Scientist: The target is a DUF493 domain-containing protein from Desulfobulbales.

Target sequence: MNLQDHRPHIVYPCIWSYKVIGEEADLLRQAILQACAPHPVKITVGRSSRGGRYHSLEATIEIGDEQTRLTIFERLKNHPAVKILL

Starting nanobody, numbered sequentially along the chain: QVQLVESGGGSVQAGGSLRLSCAASGYTDDDYNMAWFRQAPGKGDERVAVIDISLGFTNYADSVKGRFTISQDNAKNTVYLQMNSLKPEDTALYYCASWPFGSGSLDDYNWGQGTQVTVSS

The two are predicted to dock like this:
Amino acid sequence: MNLQDHRPHIVYPCIWSYKVIGEEADLLRQAILQACAPHPVKITVGRSSRGGRYHSLEATIEIGDEQTRLTIFERLKNHPAVKILL
Amino acid sequence: QVQLVESGGGSVQAGGSLRLSCAASGYTDDDYNMAWFRQAPGKGDERVAVIDISLGFTNYADSVKGRFTISQDNAKNTVYLQMNSLKPEDTALYYCASWPFGSGSLDDYNWGQGTQVTVSS
């Protein structure tokens, strides 16, 4: 088996997690809600940086297909409050 | 050309620990991400853990939270996956990935060869 050619096959629906990092926690929450709408999303507060400058929120959501996963990714990436997206 | 080399797989009994390594070469800066994926028999692939190499932020699948930790070395060329409290359902081929910031499509990722982890009851 040539594992160098491996490309993961994600089976949908699945539970996917996005983590967003930025300086304004309330705006990060708004970014998640806007990006995931109309899908329900669970938002969990993550660790902040020392001094509180960076906040992280985790968005956990059931994703029905790859196009939706990528659409949500792009919406989060393009939101001005999001500095890092995982 | 980016290359990823995994090591550290093996067999352990449930409750045991393993540490996987993924060495990256070919990057000239730290503006990229690395992740561990796994493929269990008869299941789809799962992103287990991801790390932003530049600032060190991490994310985990719910199935491994509190048990697995992704980290990087001081040179930021190698990432580790510390796997504690292993369960039989963690049995899988584990493989690493890397990609530049902003890429959401798996088609843009660089993939390692994988290392097998087997957890027996």
């Amino acid at each position: 088996m040539n594992l160098q050619d491996h490309r993961p096959h994600i089976v949908y629906p699945c539970i996917w997690s996005y983590k967003v990092i930025g300086e304004e926690a309330d705006l990060l929450r708004q970014a998640i809600l806007q990006a995931c709408a109309p899908h329900p999303v669970k938002i969990t507060v993550g660790r902040s940086s020392r001094g509180g400058r960076y906040h992280s929120l985790e968005a956990t959501i059931e994703i029905g297909d790859e196009q939706t996963r990528l659409t949500i990714f792009e919406r989060l990436k393009n939101h001005p409050a999001v500095k890092i997206l995982l | 050309q980016v290359q990823l080399v995994e090591s550290g797989g093996g067999s352990v009994q449930a409750g045991g620990s393993l540490r996987l390594s993924c060495a990256a070469s070919g990057y000239t800066d730290d503006d990229y991400n690395m992740a561990w994926f796994r493929q269990a028999p008869g299941k789809g692939d799962e992103r287990v853990a991801v790390i932003d190499i530049s600032l060190g932020f991490t994310n985990y699948a719910d199935s491994v939270k509190g048990r697995f930790t992704i980290s990087q070395d001081n040179a930021k060329n190698t990432v580790y996956l510390q796997m504690n409290s292993l369960k039989p359902e963690d049995t899988a081929l584990y493989y690493c990935a890397s990609w530049p910031f902003g890429s959401g499509s798996l088609d843009d990722y660089n993939w390692g060869q994988g290392t097998q982890v087997t957890v027996s009851s």

All structures and changes in binding here are computed rather than measured.

The first step is W99Y in the binder's CDR3, where the tryptophan has no lasting target contact. How does the variant's affinity compare with the starting sequence's?

Colleague: It is predicted to outperform it, and becomes the parent sequence. The tyrosine makes no lasting contact either, so contacts don't explain the gain.

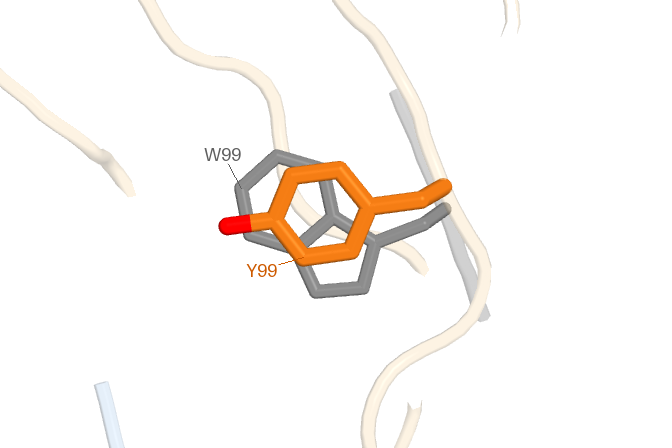
W99Y, with the old side chain gray and the new one orange; target residues, otherwise blue, are too distant to appear. In every panel, a dashed line is a polar contact in that particular model; the discussion ignores those that don't recur across predictions.

Scientist: In CDR3, P100 has no regular partner and L106 rests against target I10. Does P100D+L106P leave the target bound more firmly?

Colleague: No, less firmly in the prediction, so the parent sequence stays. D100 finds no partner, P106 meets target P8 instead of I10, and binder G104 loses its backbone hydrogen bond to target R69. Either substitution could be reshaping the loop.

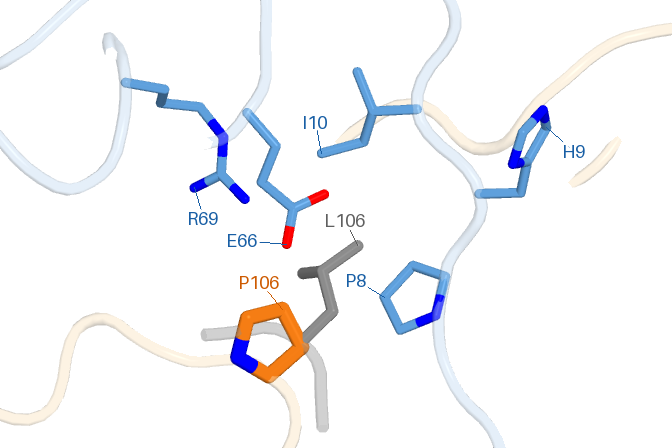
L106P with target P8, H9, I10, E66 and R69.

Scientist: N59 in CDR2 hydrogen-bonds to target S17 and touches K19, while F101 in CDR3 has no steady contact. Does N59Y+F101Y disrupt association?

Colleague: No, predicted association is promoted, and both are carried forward. Y59 trades the hydrogen bonds for packing against target S17 and E58, and Y101 reaches target I84. A broad ring may cover the target's strands better, though neither substitution can be credited alone.

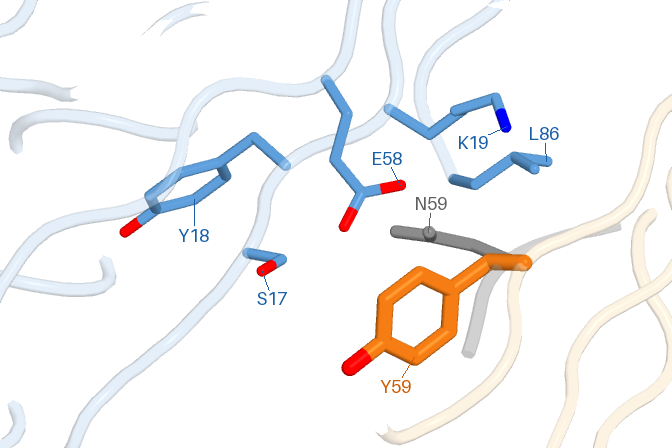
N59Y with target S17, Y18, K19, E58 and L86.

Scientist: Binder L106 now lies against target P8 and I10. How does L106P alone compare with the parent sequence?

Colleague: Its predicted affinity falls short, and it is dropped. Proline keeps target P8 but loses I10, and the bond from binder G104 to target R69 disappears. New framework hydrogen bonds to target H6 apparently don't make up for leucine's nonpolar reach.

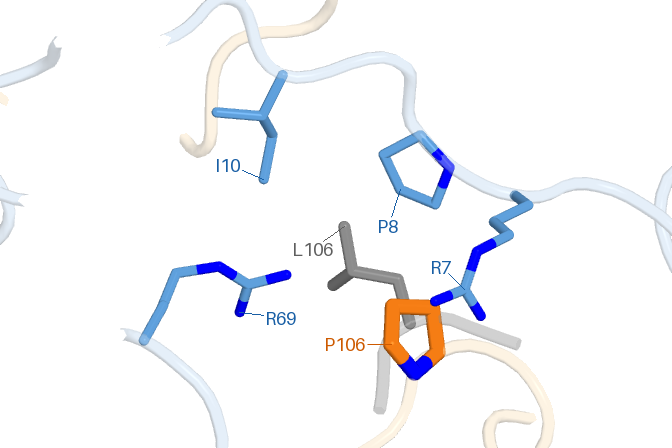
L106P with target R7, P8, I10 and R69.

Scientist: Binder Y59 covers target S17 and E58, and G104 in CDR3 bonds through its backbone to target R69. Does Y59S+G104P hold the target more firmly?

Colleague: No, far less firmly by prediction, so neither is kept. S59 touches target K19 and hydrogen-bonds to E58, while P104 meets target F73 and gives up R69. Losing the ring, stiffening the loop, or both could be responsible.

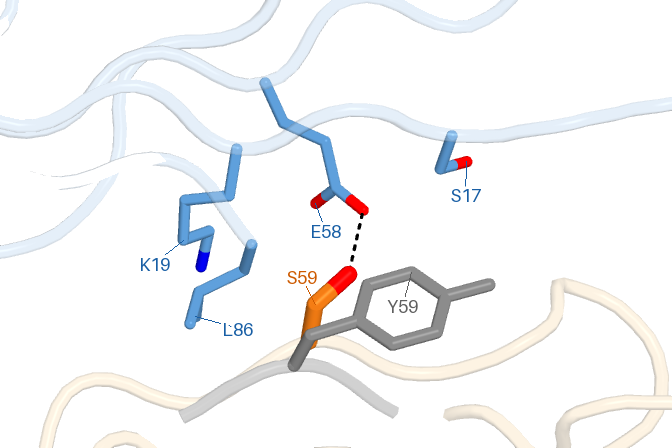
Y59S with target S17, K19, E58 and L86.

Scientist: L55 in CDR2 sits against target Y54 and I84. Does L55S disrupt association?

Colleague: No, modelled association is essentially unaffected, and the parent sequence stays. Serine only grazes target I84, but binder F57 picks up that residue, and binder Y59 adds target K19 and L86. These neighbours may compensate.

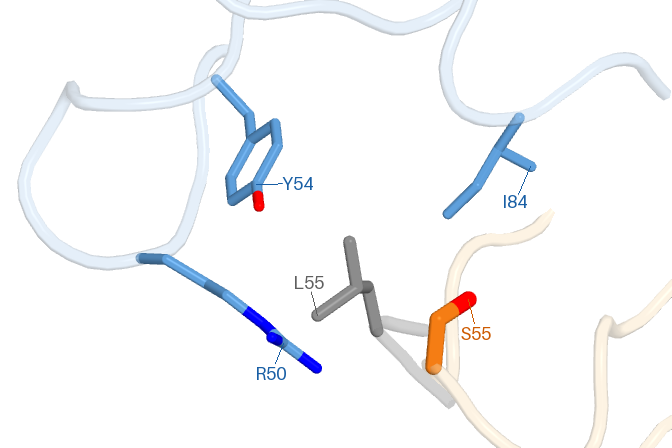
L55S with target R50, Y54 and I84.

Scientist: Binder Y101 touches target I84, and binder G104 bonds to target R69. How does Y101F+G104S compare in affinity?

Colleague: It is predicted to fall short of the parent sequence and is set aside. F101 still touches target I84. S104 exchanges the R69 bond for contact with target F73 and a hydrogen bond to E74. The loop may prefer glycine's flexibility, but that substitution isn't isolated.

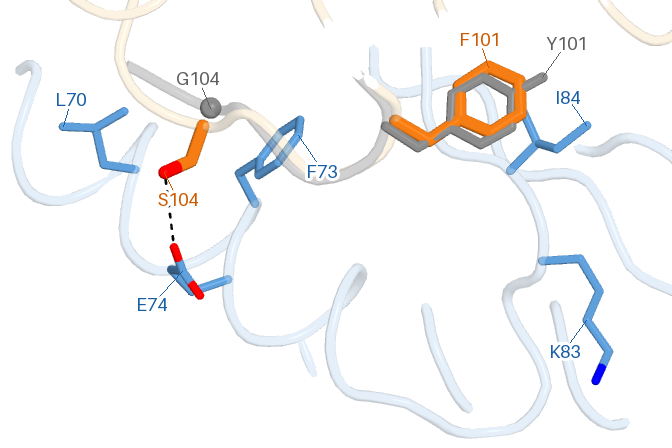
Y101F+G104S with target L70, F73, E74, K83 and I84.

Scientist: In CDR2, L55 contacts target Y54 and I84, and T58 makes a backbone hydrogen bond to target K19. Is the target bound more firmly with L55V+T58E?

Colleague: No, computed binding is far weaker, and the pair is dropped. V55 retains only target I84, and the backbone bond survives. Since serine is tolerated at binder position 55, the new glutamate or valine's branched shape may be at fault; the contacts don't explain so large a loss.

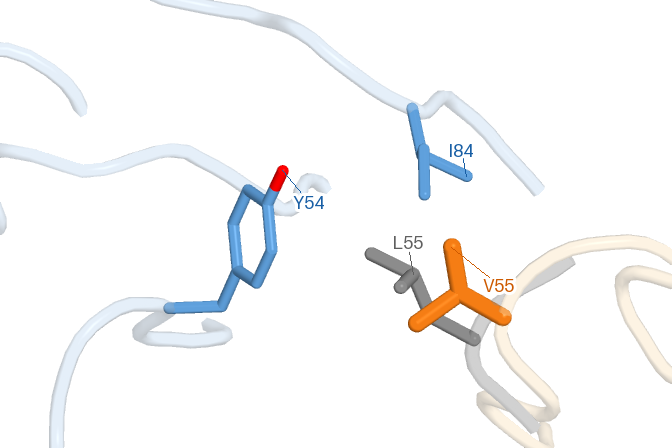
L55V with target Y54 and I84.

Scientist: Does Y59D, replacing the binder's ring over target S17 and E58, disrupt association?

Colleague: Yes, predicted association is disrupted, so tyrosine stays. Aspartate hydrogen-bonds to target S17 and touches K19, but brings a negative charge close to target E58. Repulsion and reduced coverage probably outweigh CDR2's new contacts with target R47.

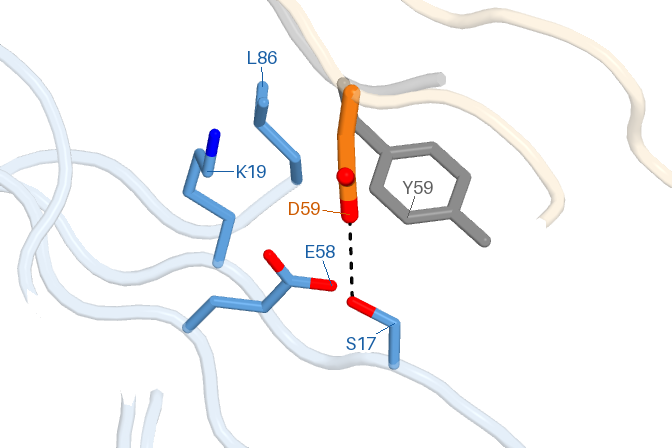
Y59D with target S17, K19, E58 and L86.

Scientist: D52 in CDR2 lies against target I84, and S105 in CDR3 just brushes target L70. How does D52S+S105P compare with the parent sequence?

Colleague: It outperforms it in predicted affinity, and both are kept. S52 still meets target I84, P105 settles against target L70, and binder N33 gains target L86, although binder G104 loses its R69 bond. Removing a charge beside a hydrophobic residue could help, as could proline's nonpolar ring on the helix.

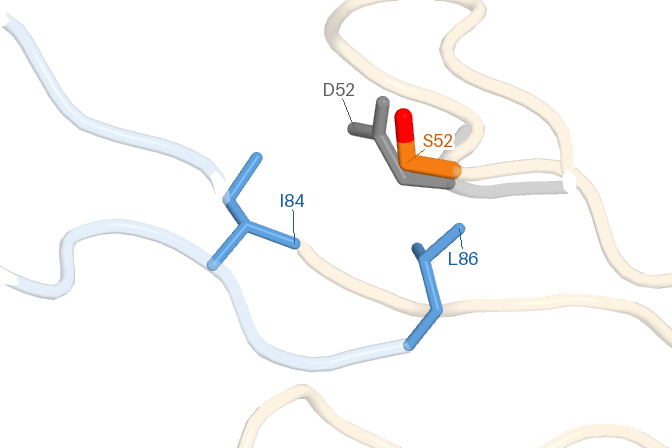
D52S with target I84 and L86.

Scientist: N33 in CDR1 bonds to the backbone of target L85 and touches L86. F57 in CDR2 nestles among target I21, S49, Y54 and S56. Does N33D+F57N disrupt association?

Colleague: Yes, severely in the prediction, and neither is kept. The binder shifts, D33 only skims its old partners, and N57 retains just target I21. The lost ring may matter, as may an acid near the target's C-terminus.

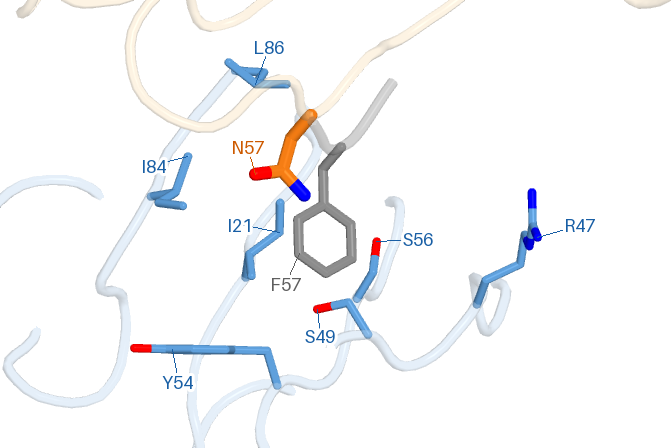
F57N with target I21, S49, Y54, S56 and nearby residues.

Scientist: Binder Y101 contacts target I84, and the backbone of binder G102 bonds to target K77. How does Y101N+G102P compare in affinity?

Colleague: It is predicted to fall far short, so the parent sequence stands. The binder repositions, with N101 against target F73 and K77 and P102 against target L86, while binder N33 loses its hold on target L85 and L86. Proline may force an unsuitable backbone shape, though asparagine could contribute.

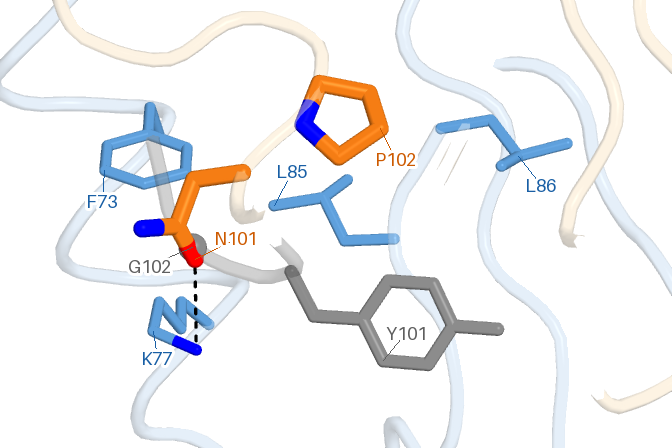
Y101N+G102P, with the old binder overlaid on the new pose, beside target F73, K77, L85 and L86.

Scientist: Binder L106 spans target P8 and I10. Does L106G leave the target bound more firmly?

Colleague: No, far less firmly as modelled, so leucine stays. Glycine makes no lasting contact. Together with L106P, this suggests the target's N-terminal loop needs a sizeable hydrophobic partner here.

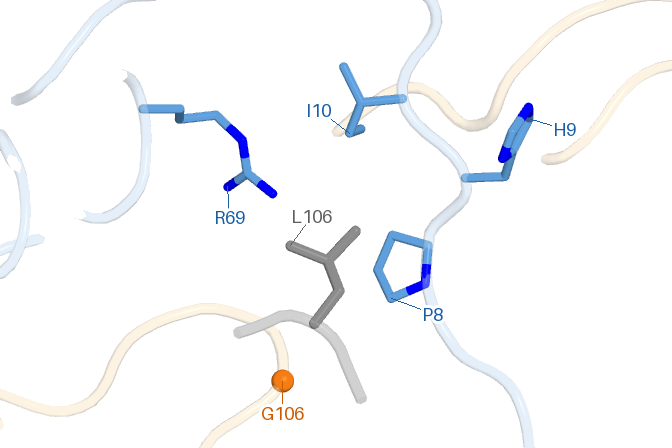
L106G with target P8, H9, I10 and R69.

Scientist: Binder F57 contacts target I21, S49, Y54 and S56, and binder Y59 covers target S17 and E58. Does F57L+Y59F disrupt association?

Colleague: Yes, a large loss is predicted, and both are dropped. L57 loses target Y54 and S56, whereas F59 keeps its partners and adds target K19. That hints that leucine underfills the site, without ruling out a role for tyrosine's hydroxyl.

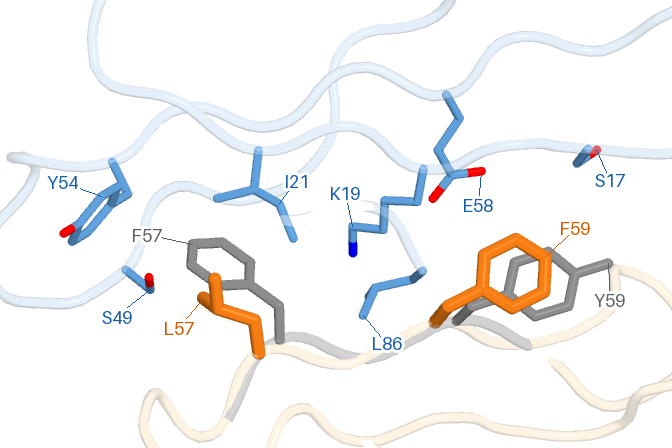
F57L+Y59F with target S17, K19, I21, S49, Y54, E58 and L86.

Scientist: Binder F57 has those same partners, and binder G104 lightly touches target R69, L70 and F73. How does F57Y+G104F compare with the parent sequence?

Colleague: Its computed affinity falls far short, so it is discarded. Y57 keeps target I21 and Y54 and hydrogen-bonds to S49, but loses S56. F104 only grazes target L70. The hydroxyl may fit poorly, or the loop may not accommodate a bulky ring.

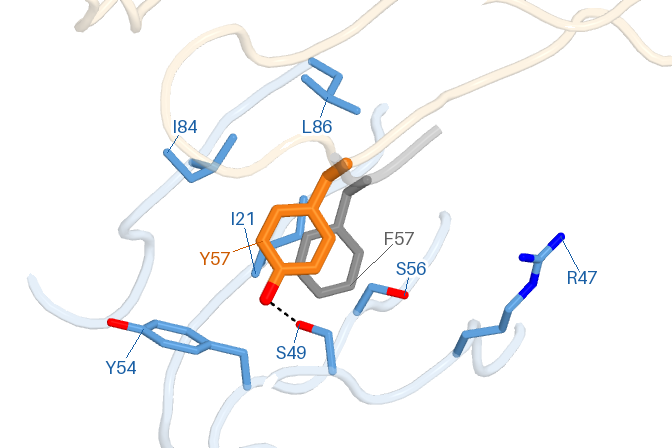
F57Y with target I21, S49, Y54, S56 and nearby residues.

Scientist: In CDR3, Y101 rests on target I84 and P105 on target L70. Does Y101W+P105D give firmer binding?

Colleague: No, predicted binding is less firm, and the parent sequence stays. W101 keeps target I84, but D105 loses target L70 and sits near E66. Trading nonpolar contact for like-charge repulsion is a plausible cause.

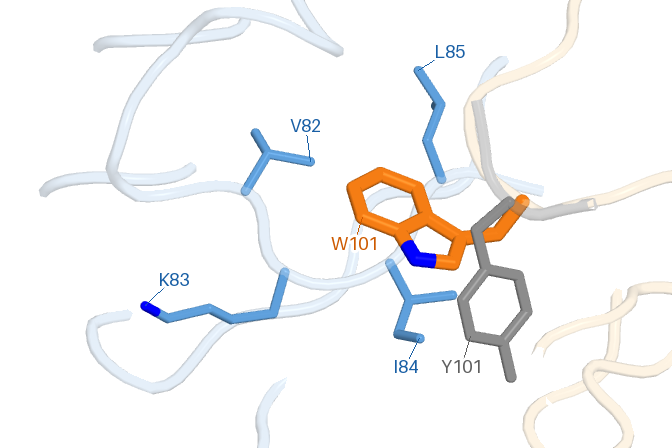
Y101W with target V82, K83, I84 and L85.

Scientist: Does Y101W alone, replacing the binder's tyrosine on target I84, disrupt association?

Colleague: No, predicted association is about the same, so tyrosine is retained. Tryptophan spreads over target K77, K83, I84 and L85 without evident benefit. This points to P105D as the liability in the previous step.

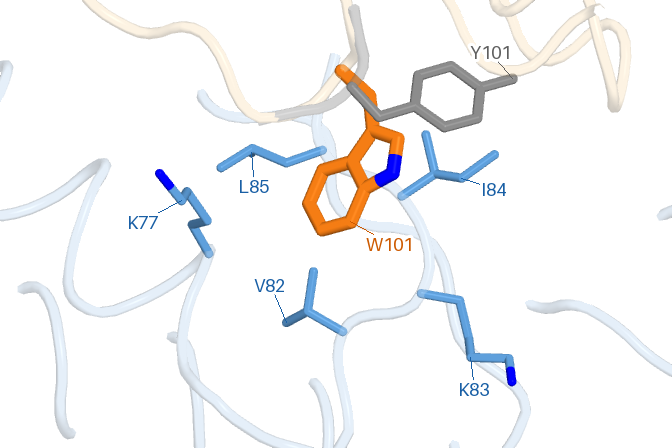
Y101W with target K77, V82, K83, I84 and L85.

Scientist: Binder Y99 makes only glancing contact with target L86. How does Y99S compare in affinity?

Colleague: It is predicted to outperform the parent sequence and replaces it. Serine has no steady contact itself, but binder Y101 moves from target I84 to F73 and K77, and binder G102 swaps its bond to target K77 for a backbone-to-backbone bond with L85. Less bulk may let CDR3 settle better, which also fits W99Y.

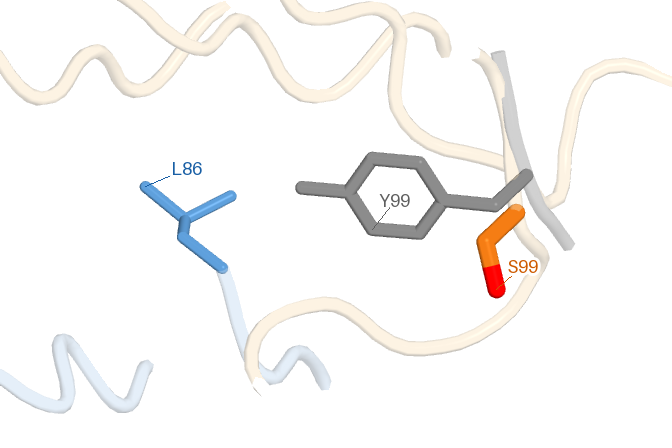
Y99S with target L86.

Scientist: With binder Y101 now against target F73 and K77, does Y101R hold the target more firmly?

Colleague: No, about as firmly in the prediction, and tyrosine stays. Arginine keeps both contacts and adds target L85. Its long side chain probably substitutes for the ring's packing.

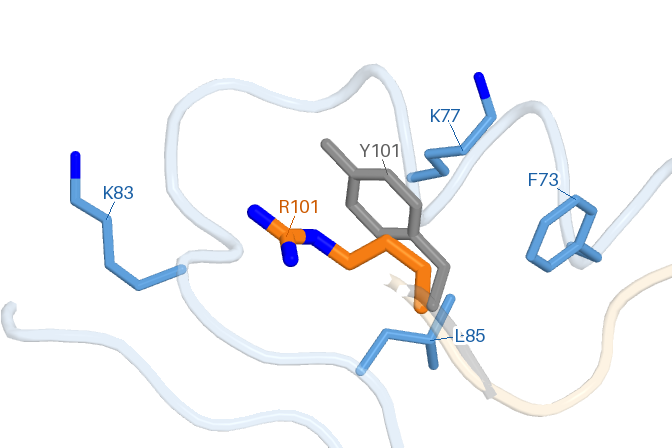
Y101R with target F73, K77, K83 and L85.

Scientist: Which design comes out best overall?

Colleague: The one carrying D52S+N59Y+W99S+F101Y+S105P. It is predicted to bind far better than the starting nanobody, with a confidently modelled interface.

Final sequence: QVQLVESGGGSVQAGGSLRLSCAASGYTDDDYNMAWFRQAPGKGDERVAVISISLGFTYYADSVKGRFTISQDNAKNTVYLQMNSLKPEDTALYYCASSPYGSGPLDDYNWGQGTQVTVSS

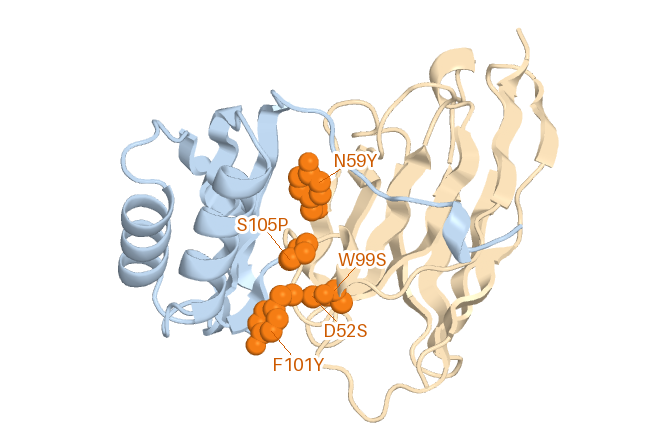
The final complex, with the target pale blue, the binder pale orange and side chains that differ from the start as orange spheres.

Scientist: What does this target want from a binder?

Colleague: The predictions favor aromatic CDR2 side chains over the target's strands: binder F57 among target I21, S49, Y54 and S56, and binder Y59 over target S17 and E58. In CDR3 they favor leucine at 106 against target P8 and I10, proline at 105 against helix residues L70 and F73, and a small residue at 99. Glycines at binder 102 and 104 supply backbone bonds to target L85 and R69. The evidence for those glycines, F57, P105 and an uncharged residue at binder 52 comes from paired substitutions.

Further modelled hydrogen bonds link binder N33 to target L85, binder D45 to target H9, binder R47 to target S17 and L86, and binder S103 to target W16. Binder position 101 accepts several large side chains, and 55 tolerates serine.

The predictions disfavor shortening binder L106 and placing acids at binder 59 or 105, near target E58 and E66. Every pair that replaces F57, G102 or G104 is also predicted to bind less well, so those binder residues are best preserved.